# Shaping a nanobody against the helical face of MIRO3

An aspartate projected from a helix of Arabidopsis thaliana Mitochondrial Rho GTPase 3 (MIRO3), cradled by a serine-rich loop of a 120-residue nanobody. Beside it lay a hydrophobic patch with a charged rim.

Target sequence: RKVVQCFVFGPKNAGKSALLNQFIGRSYDDDSNNNNGSTDEHYAVNMVKEPGVISDTDKTLVLKEVRIKDDGFMLSKEALAACDVAIFIYDSSDEYSWNRAVDMLAEVATIAKDSGYVFPCLMVAAKTDLDPFPVAIQESTRVTQDIGIDAPIPISSKLGDVSNLFRKILTAAEN

Starting nanobody: QLQLVESGGGLVQAGGSLRLSCTASGRTYSMGWFRQGPGKEREFVASISWSGGSTYYADSVKGRFTISRDNAKNTLYLQMNSLKSEDTAVYYCAASRSLYYSQWSDYDYWGKGTRVTVSS

Co-folded model of the target and the binder:
């Protein structure tokens, strides 16, 4: 698989746009598609290399931000057909952000199951440089174990190390 | 095993209100209410997501019934207003250990039910 489509979910102010901007801040191999015809979509494209893996294949990662409108998101069932990996970003300092991300995961996973689509779902804990909300680690660990996904992947706005997240997205997509 | 215990059913006059409760013996995710009227198959009434941020209703109860939950108490509620004779049924609480909630087959655990009778 040479191109990986990653849909980026999460409530407002969780860090979706910051992630896409950080991804764009790296070199582009190709021009971005600026004629997609949708005003509700925001995306970023870049090549991702795995320096710890001796491989002659580079992968193109597309991050597609799913827009939020009035506590919902705008996504048709048909749009999910293109999804290779879904990530759900939440602000780790904000319990409301966590609750919204879990609800979004439930909605997307239910739509995918009912439509026959299969793709991995990952939780991403953003803003880990801030204090987490009370019981955040206990709750996120329990919920992810119960529903059978990996523990949330931490990212920090101050550390800027999102390369590991992109590699984990690519690894999830290969399975 | 997870146990669900409903309460709050009873006899009520048409136009009246009842509040059903369902207490779970442990942690749940998606929860819902189903009902079975005399001589009918079990039908969906309402469901609610883990955090309570998303709710769904059958068309026949929209605007009259409100589903809610209190996760600190492991308790699910159904506020039933403007009751009609066709609301007469045994009401069942259902829970899922997963996030799925759109179909009745998504629910793994079921209560024994509580009877609601609406008299004219």

Every structure and binding outcome here was computed, and none was measured. Residues are numbered sequentially along each chain, without an antibody scheme. All mutations were in the binder, and each variant was compared with the baseline, the best design up to that point.

## The hydrophobic patch and its surroundings

The first variant changed serine 30 to alanine and tryptophan 50 to tyrosine. The serine had no steady partner, while the tryptophan rested on target Val102. Predicted affinity went sharply up, and this became the baseline. Tyr50 kept that contact, reached target Val143 and hydrogen-bonded to target Glu139, although binder Arg27 lost its salt bridge to target Asp146. A hydroxyl-tipped ring plausibly suited this border between nonpolar and charged surface, but neither mutation was tested alone.

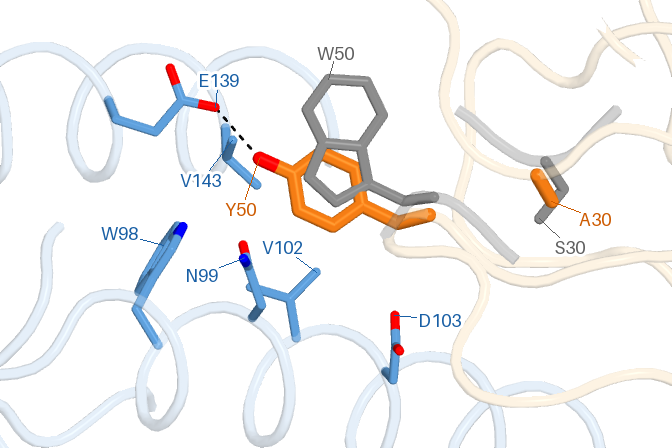
Tryptophan 50 to tyrosine and serine 30 to alanine (old side chains gray, new orange), with target Val102, Glu139 and Val143 in blue. Throughout, dashed lines are the polar contacts of just the one model drawn; the discussion ignores those that don't recur across predictions.

Tryptophan 104 to histidine altered a residue with no lasting target contact. All told, the variant was predicted to bind about as before, and the baseline stood. Histidine also found no partner, and binder Tyr101 slipped off target Glu107 and Thr110 at no apparent cost.

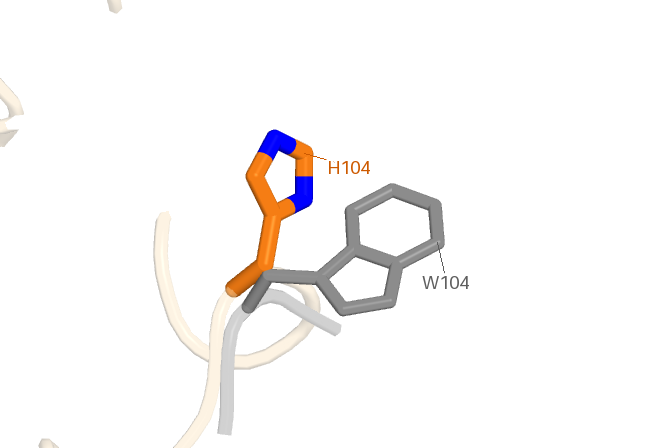
Tryptophan 104 to histidine, with no target residue close enough to draw.

Next came tyrosine 100 to isoleucine and tyrosine 101 to histidine. The first ring had lain against target Ala109, Thr110 and Lys113, the second against target Ala106, Glu107 and Thr110. For this pair, the model expected binding to hold, and neither was kept. Isoleucine covered the same residues, while histidine hydrogen-bonded to target Glu107 and Thr110, perhaps offsetting lost packing.

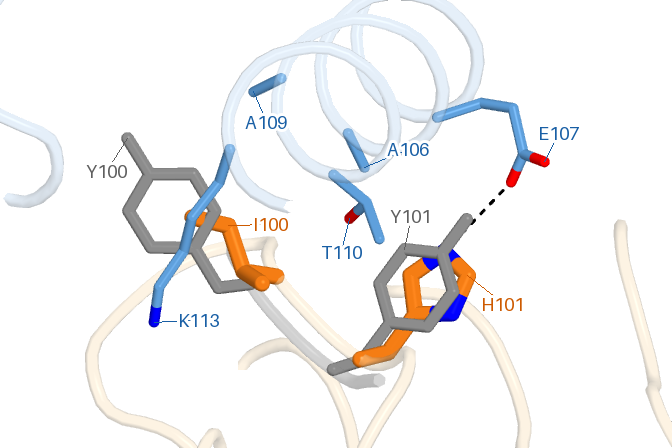
Tyrosine 100 to isoleucine and tyrosine 101 to histidine, beside target Glu107, Thr110 and Lys113.

Tyrosine 50 to tryptophan was paired with leucine 99 to isoleucine. The tyrosine had engaged target Val102, Glu139 and Val143, and the leucine target Leu105, Ala106 and Ile147. Predicted affinity went down, so both were dropped. Ile99 retained the leucine's partners and added others, but Trp50 traded target Glu139 and Val143 for Trp98, Asn99 and Asp103, possibly the costlier change.

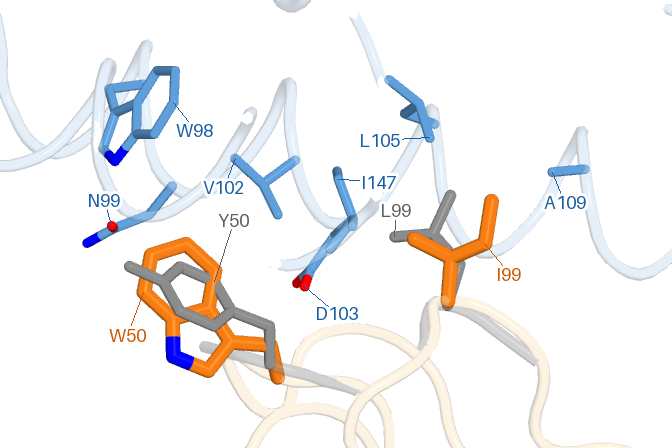
Tyrosine 50 to tryptophan and leucine 99 to isoleucine, near target Trp98, Val102 and Ile147.

Another variant changed serine 51 to glutamate and glutamine 103 to tyrosine. The serine had touched target Asn99 and hydrogen-bonded to the cradled aspartate, target Asp103; the glutamine only grazed target Asp114. All told, the variant was predicted to bind far more weakly and was discarded. No reliable binding geometry emerged, leaving repulsion between the glutamate and that aspartate as a conjecture.

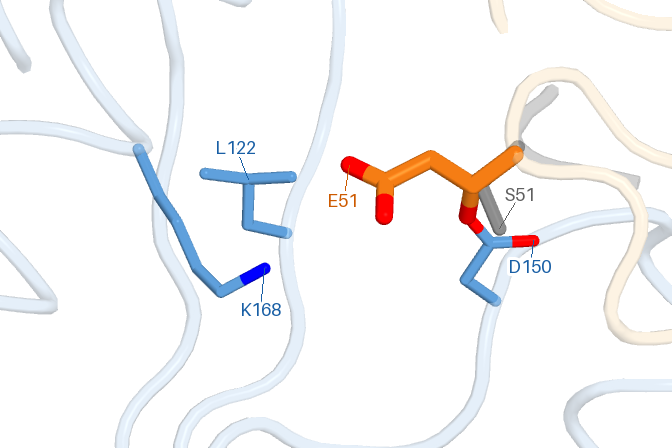
Serine 51 to glutamate, with the old binder laid onto the new pose near target Leu122, Asp150 and Lys168.

## The flanks of the binding loops

Serine 47 to threonine and tryptophan 104 to phenylalanine replaced residues without steady target partners. For these mutations, the model expected binding to rise, and both entered the baseline. Neither new side chain engaged the target, and binder Tyr101 left target Ala106, so the contacts did not explain the gain.

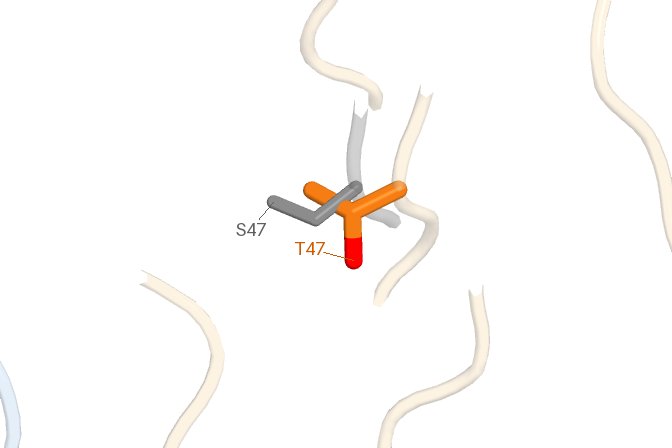
Serine 47 to threonine, with no target residue within drawing distance.

Threonine 47 to arginine, arginine 97 to glutamine and phenylalanine 104 to histidine followed. Of the old residues, only Arg97 brushed the target, at Asp146. Computed affinity moved down, and the baseline stayed. Gln97 remained equally marginal, while binder Leu99 lost target Val102. Other contacts formed nearby, leaving the cause unclear.

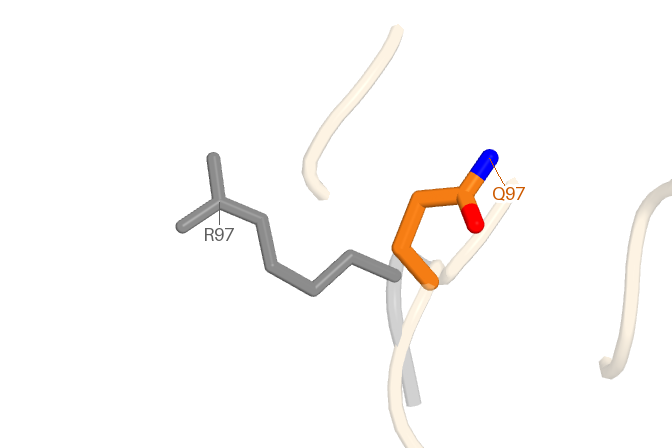
Arginine 97 to glutamine, with no target residue near enough to show.

The next variant combined tyrosine 50 to arginine, serine 54 to tryptophan, leucine 99 to phenylalanine and tyrosine 101 to isoleucine. Tyr50 and Leu99 had covered the hydrophobic patch, Ser54 had skimmed target Lys69, Arg100 and Asp103, and Tyr101 had leaned on target Thr110. All told, it was predicted to bind much more weakly and was set aside. The binder could not be placed confidently; burying a charge or crowding the loop may have contributed.

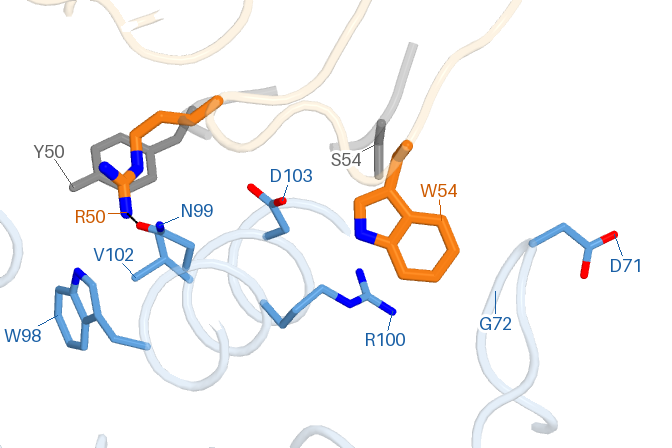
Tyrosine 50 to arginine and serine 54 to tryptophan, near target Arg100, Val102 and Asp103.

## The loop around target Asp103

Serine 51 to histidine came with threonine 47 to arginine, arginine 97 to glutamine, phenylalanine 104 to proline and tyrosine 109 to serine. Only Ser51 had held firm contacts, with target Asn99 and Asp103. For this set, the model expected binding to rise, and it became the baseline. His51 hydrogen-bonded to target Asn99, and binder Tyr50 and Gly52 gained backbone hydrogen bonds to target Asp103, although Tyr50 released target Glu139. A closer grip on the aspartate may have helped, but no single mutation could be credited.

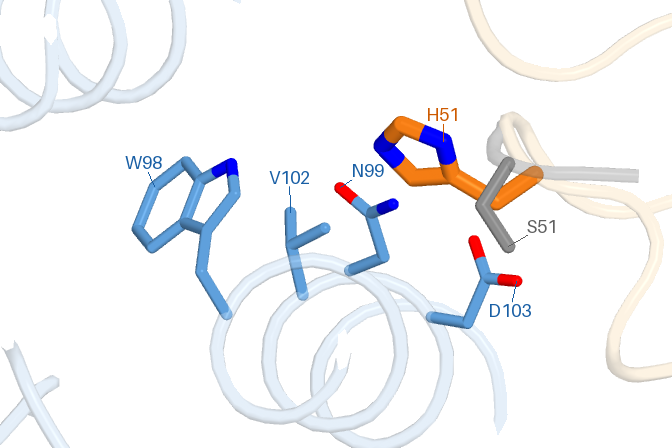
Serine 51 to histidine, beside target Asn99 and Asp103.

Glycine 26 to glutamate accompanied tyrosine 50 to phenylalanine. The glycine had no partner, and the tyrosine retained only its backbone bond to target Asp103. Predicted affinity stayed flat, leaving the baseline unchanged. Phe50 settled against target Val102, Ala106, Val143 and Ile147, but binder Tyr29 lost the latter two, suggesting that one ring simply took over from another.

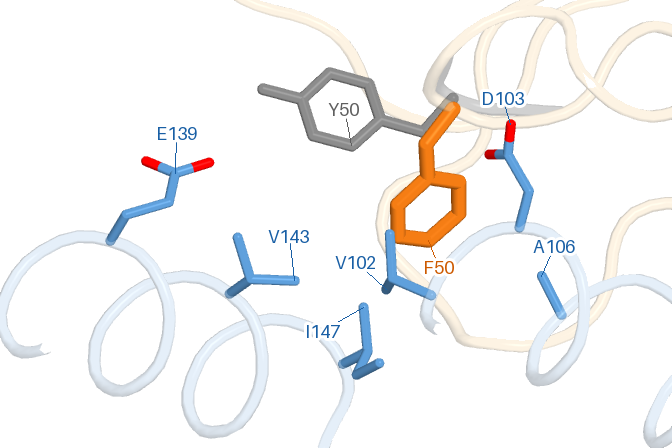
Tyrosine 50 to phenylalanine, among target Val102, Ala106, Val143 and Ile147.

Glycine 26 to glutamate and tyrosine 50 to phenylalanine were then joined by histidine 51 to tyrosine, replacing the ring against target Asn99 and Asp103. All told, this variant was predicted to bind much like the baseline and was not retained. Tyr51 hydrogen-bonded to target Trp98 and Glu139 instead of Asn99, while Phe50 again took contacts from binder Tyr29. The exchanges apparently balanced.

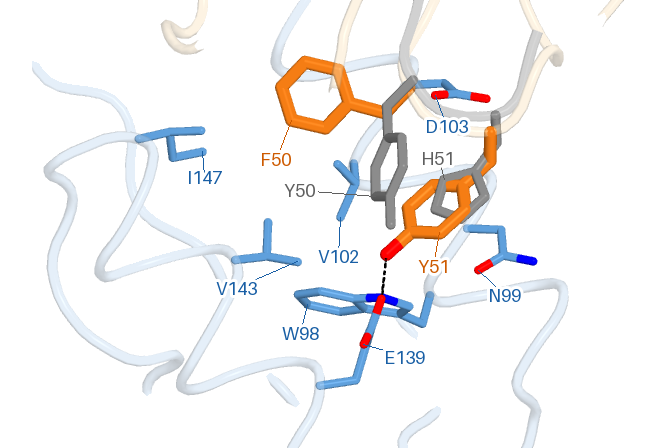
Histidine 51 to tyrosine and tyrosine 50 to phenylalanine, near target Trp98, Glu139 and Ile147.

Tyrosine 50 to phenylalanine and histidine 51 to tyrosine were also tried with leucine 99 to phenylalanine. The leucine had touched target Leu105, Ala106 and Ala109. Here the model expected binding to hold, and the baseline remained. Phe99 exchanged target Ala109 for Val102 and Ile147, while Phe50 kept only its backbone bond, as though these rings competed for the patch.

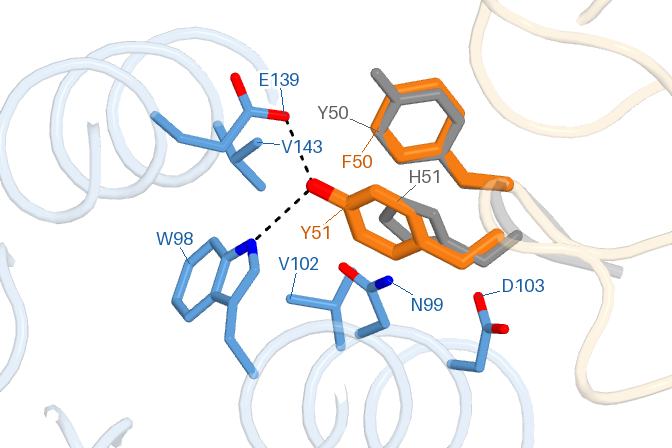
Histidine 51 to tyrosine and tyrosine 50 to phenylalanine, beside target Val102, Asp103 and Glu139.

Histidine 51 to serine and serine 98 to histidine replaced, respectively, a partner of target Asn99 and Asp103 and a residue grazing target Ile147. Predicted affinity went down, and neither was adopted. Ser51 still bonded to the aspartate, but binder Gly52 and Gly53 lost their backbone bonds to it, and His98 found no partner. The loosened cradle was a likely cause.

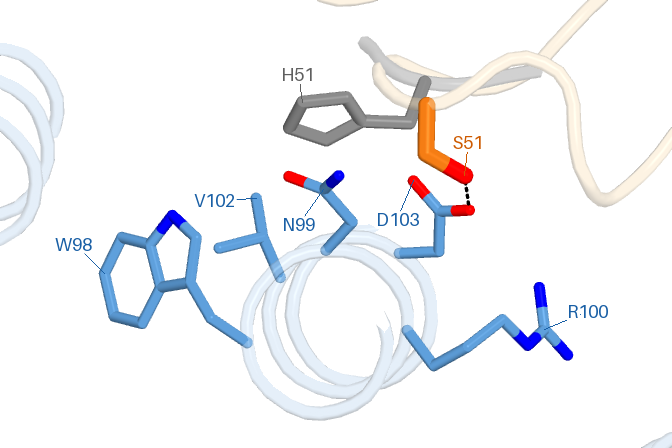
Histidine 51 to serine, near target Asn99, Arg100 and Asp103.

Histidine 51 to tyrosine was then made alone, at the same contact with target Asn99 and Asp103. All told, the variant was predicted to bind about equally well, so histidine stayed. Tyrosine again reached target Trp98 and Glu139, but binder Arg27 and Ser54 lost packing against target Arg142 and Glu107, respectively. Losses elsewhere may thus have cancelled a richer local fit.

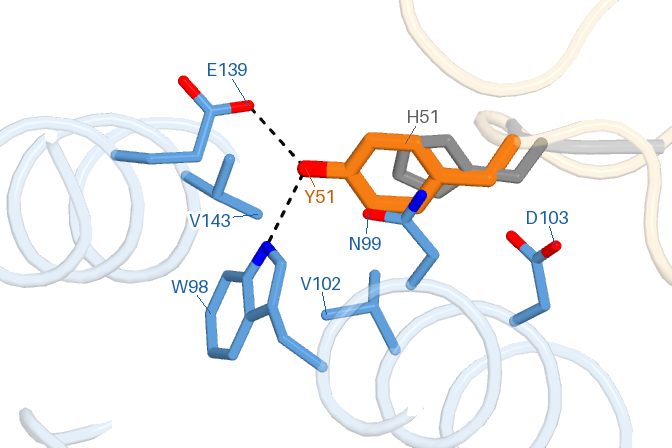
Histidine 51 to tyrosine, with target Trp98, Asp103 and Glu139.

## The surface around target Ala106 and Glu107

Glycine 26 to glutamate, alanine 30 to methionine, histidine 51 to tyrosine and alanine 95 to arginine came together. Only the histidine had steady partners, target Asn99 and Asp103. For this combination, the model expected binding to rise, and all were carried forward. Met30 reached target Ala106, while binder Leu99 left that residue for target Ile149 and binder Gln97 bonded to the backbone of target Asp146. Because Tyr51 alone had been neutral, fuller packing by methionine was a reasonable explanation, though indirect help from Glu26 or Arg95 remained possible.

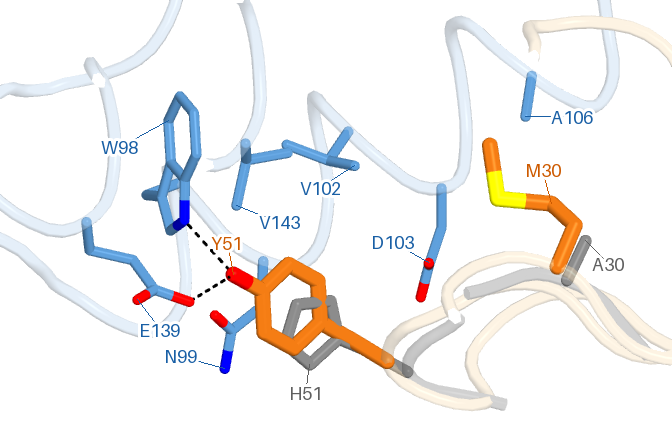
Histidine 51 to tyrosine and alanine 30 to methionine, near target Trp98, Ala106 and Glu139.

Methionine 30 to alanine, tyrosine 50 to phenylalanine and serine 105 to glutamate followed. The methionine had touched target Ala106, the tyrosine had a backbone bond to target Asp103, and the serine was unengaged. Computed affinity dropped, and the baseline stood. Phe50 spread over the patch, but Ala30 and Glu105 made no steady contact, and binder Gln97 lost its bond to target Asp146. The ring seemingly could not substitute for methionine.

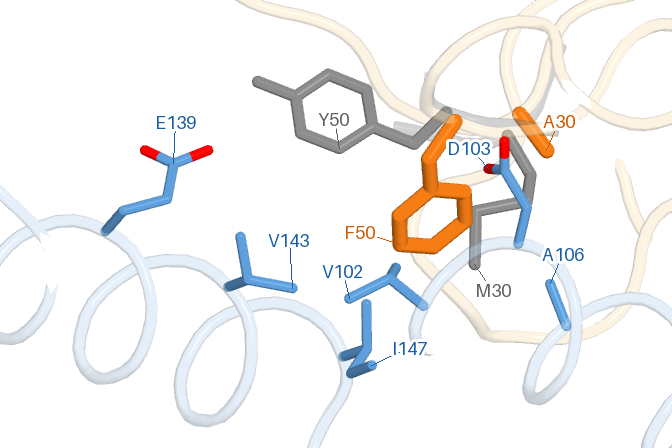
Tyrosine 50 to phenylalanine and methionine 30 to alanine, near target Val102, Ala106 and Ile147.

Serine 54 to arginine and aspartate 106 to tyrosine altered a hydrogen-bond partner of target Glu107 and a salt-bridge partner of target Lys113. All told, the variant was predicted to bind more weakly and was dropped. Arg54 formed a salt bridge with that glutamate, while Tyr106 lay against the lysine and bonded to target Asp114. These gains perhaps failed to repay the lost ion pair and the separation of binder Met30 from target Ala106.

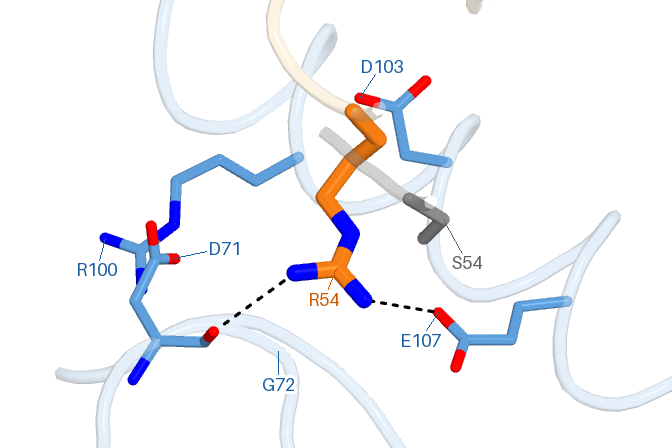
Serine 54 to arginine, near target Asp71, Asp103 and Glu107.

Serine 49 to tyrosine and glycine 52 to asparagine both changed residues hydrogen-bonded to target Asp103. For this pair, the model expected binding to fall steeply, and neither was kept. The complex was too uncertain for contacts to be read, but larger side chains may have distorted the tight turn around the aspartate.

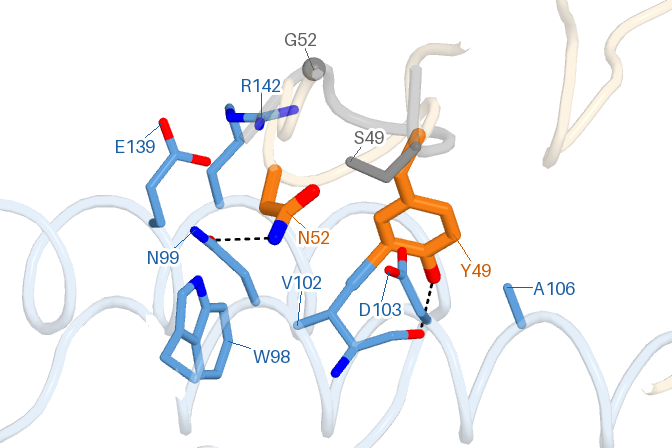
Glycine 52 to asparagine and serine 49 to tyrosine, with the old binder laid onto the new pose near target Val102 and Asp103.

Methionine 30 to alanine and tyrosine 50 to phenylalanine returned with serine 54 to threonine. The old residues had contacted target Ala106, Asp103 and Glu107, respectively. Predicted affinity went down, and the baseline was retained. Thr54 preserved the bond to the glutamate and Phe50 covered the patch, but binder Gln97 lost its bond to target Asp146 and binder Leu99 left target Ile149. Since Phe50 had been tolerated in earlier baselines, removing methionine was the likeliest cause, though it was never isolated.

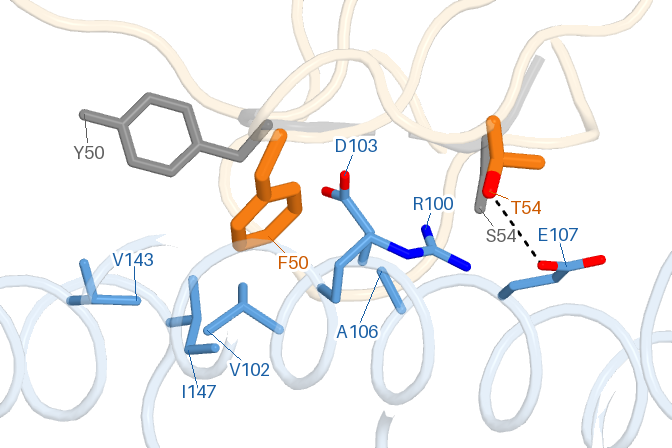
Tyrosine 50 to phenylalanine and serine 54 to threonine, near target Val102, Glu107 and Val143.

## The whole interface

The best design was the baseline that introduced Met30, and it was predicted to bind far better than the starting nanobody, with a confidently modelled interface. It carried Glu26, Met30, Arg47, Tyr50, Tyr51, Arg95, Gln97, Pro104 and Ser109.

Final sequence: QLQLVESGGGLVQAGGSLRLSCTASERTYMMGWFRQGPGKEREFVARISYYGGSTYYADSVKGRFTISRDNAKNTLYLQMNSLKSEDTAVYYCARSQSLYYSQPSDYDSWGKGTRVTVSS

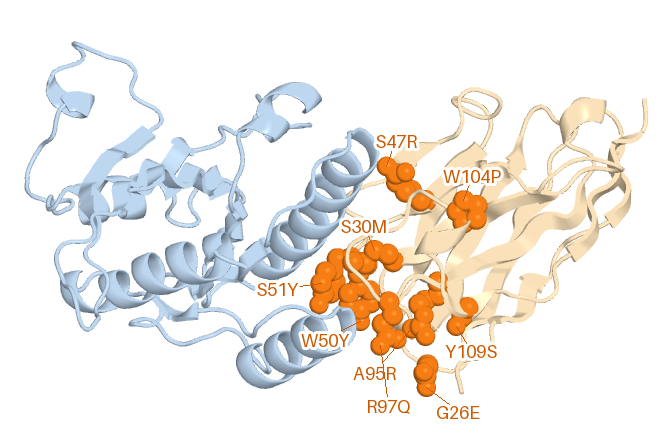
The final complex, with the target pale blue, the binder pale orange and side chains differing from the start as orange spheres.

The predictions favored a compact hydrogen-bonding cradle around target Asp103, built from binder residues 49 to 53, with serine at 49, tyrosine at 50, histidine or tyrosine at 51 and glycines at 52 and 53. They favored covering the hydrophobic patch with binder Tyr29, a long nonpolar side chain at 30 and leucine at 99, flanked by the more tolerant positions 100 and 101. At the rim, binder Arg27 and Asp106 paired with target Glu139 and Lys113, while polar binder residues Ser54, Gln97 and Ser102 bonded to target Glu107, Asp146 and Asp114.

The predictions disfavored variants with glutamate at binder position 51, extra bulk at 49, 52 or 54, arginine or tryptophan at 50, or Met30 shortened to alanine, although each of these was tested alongside other mutations.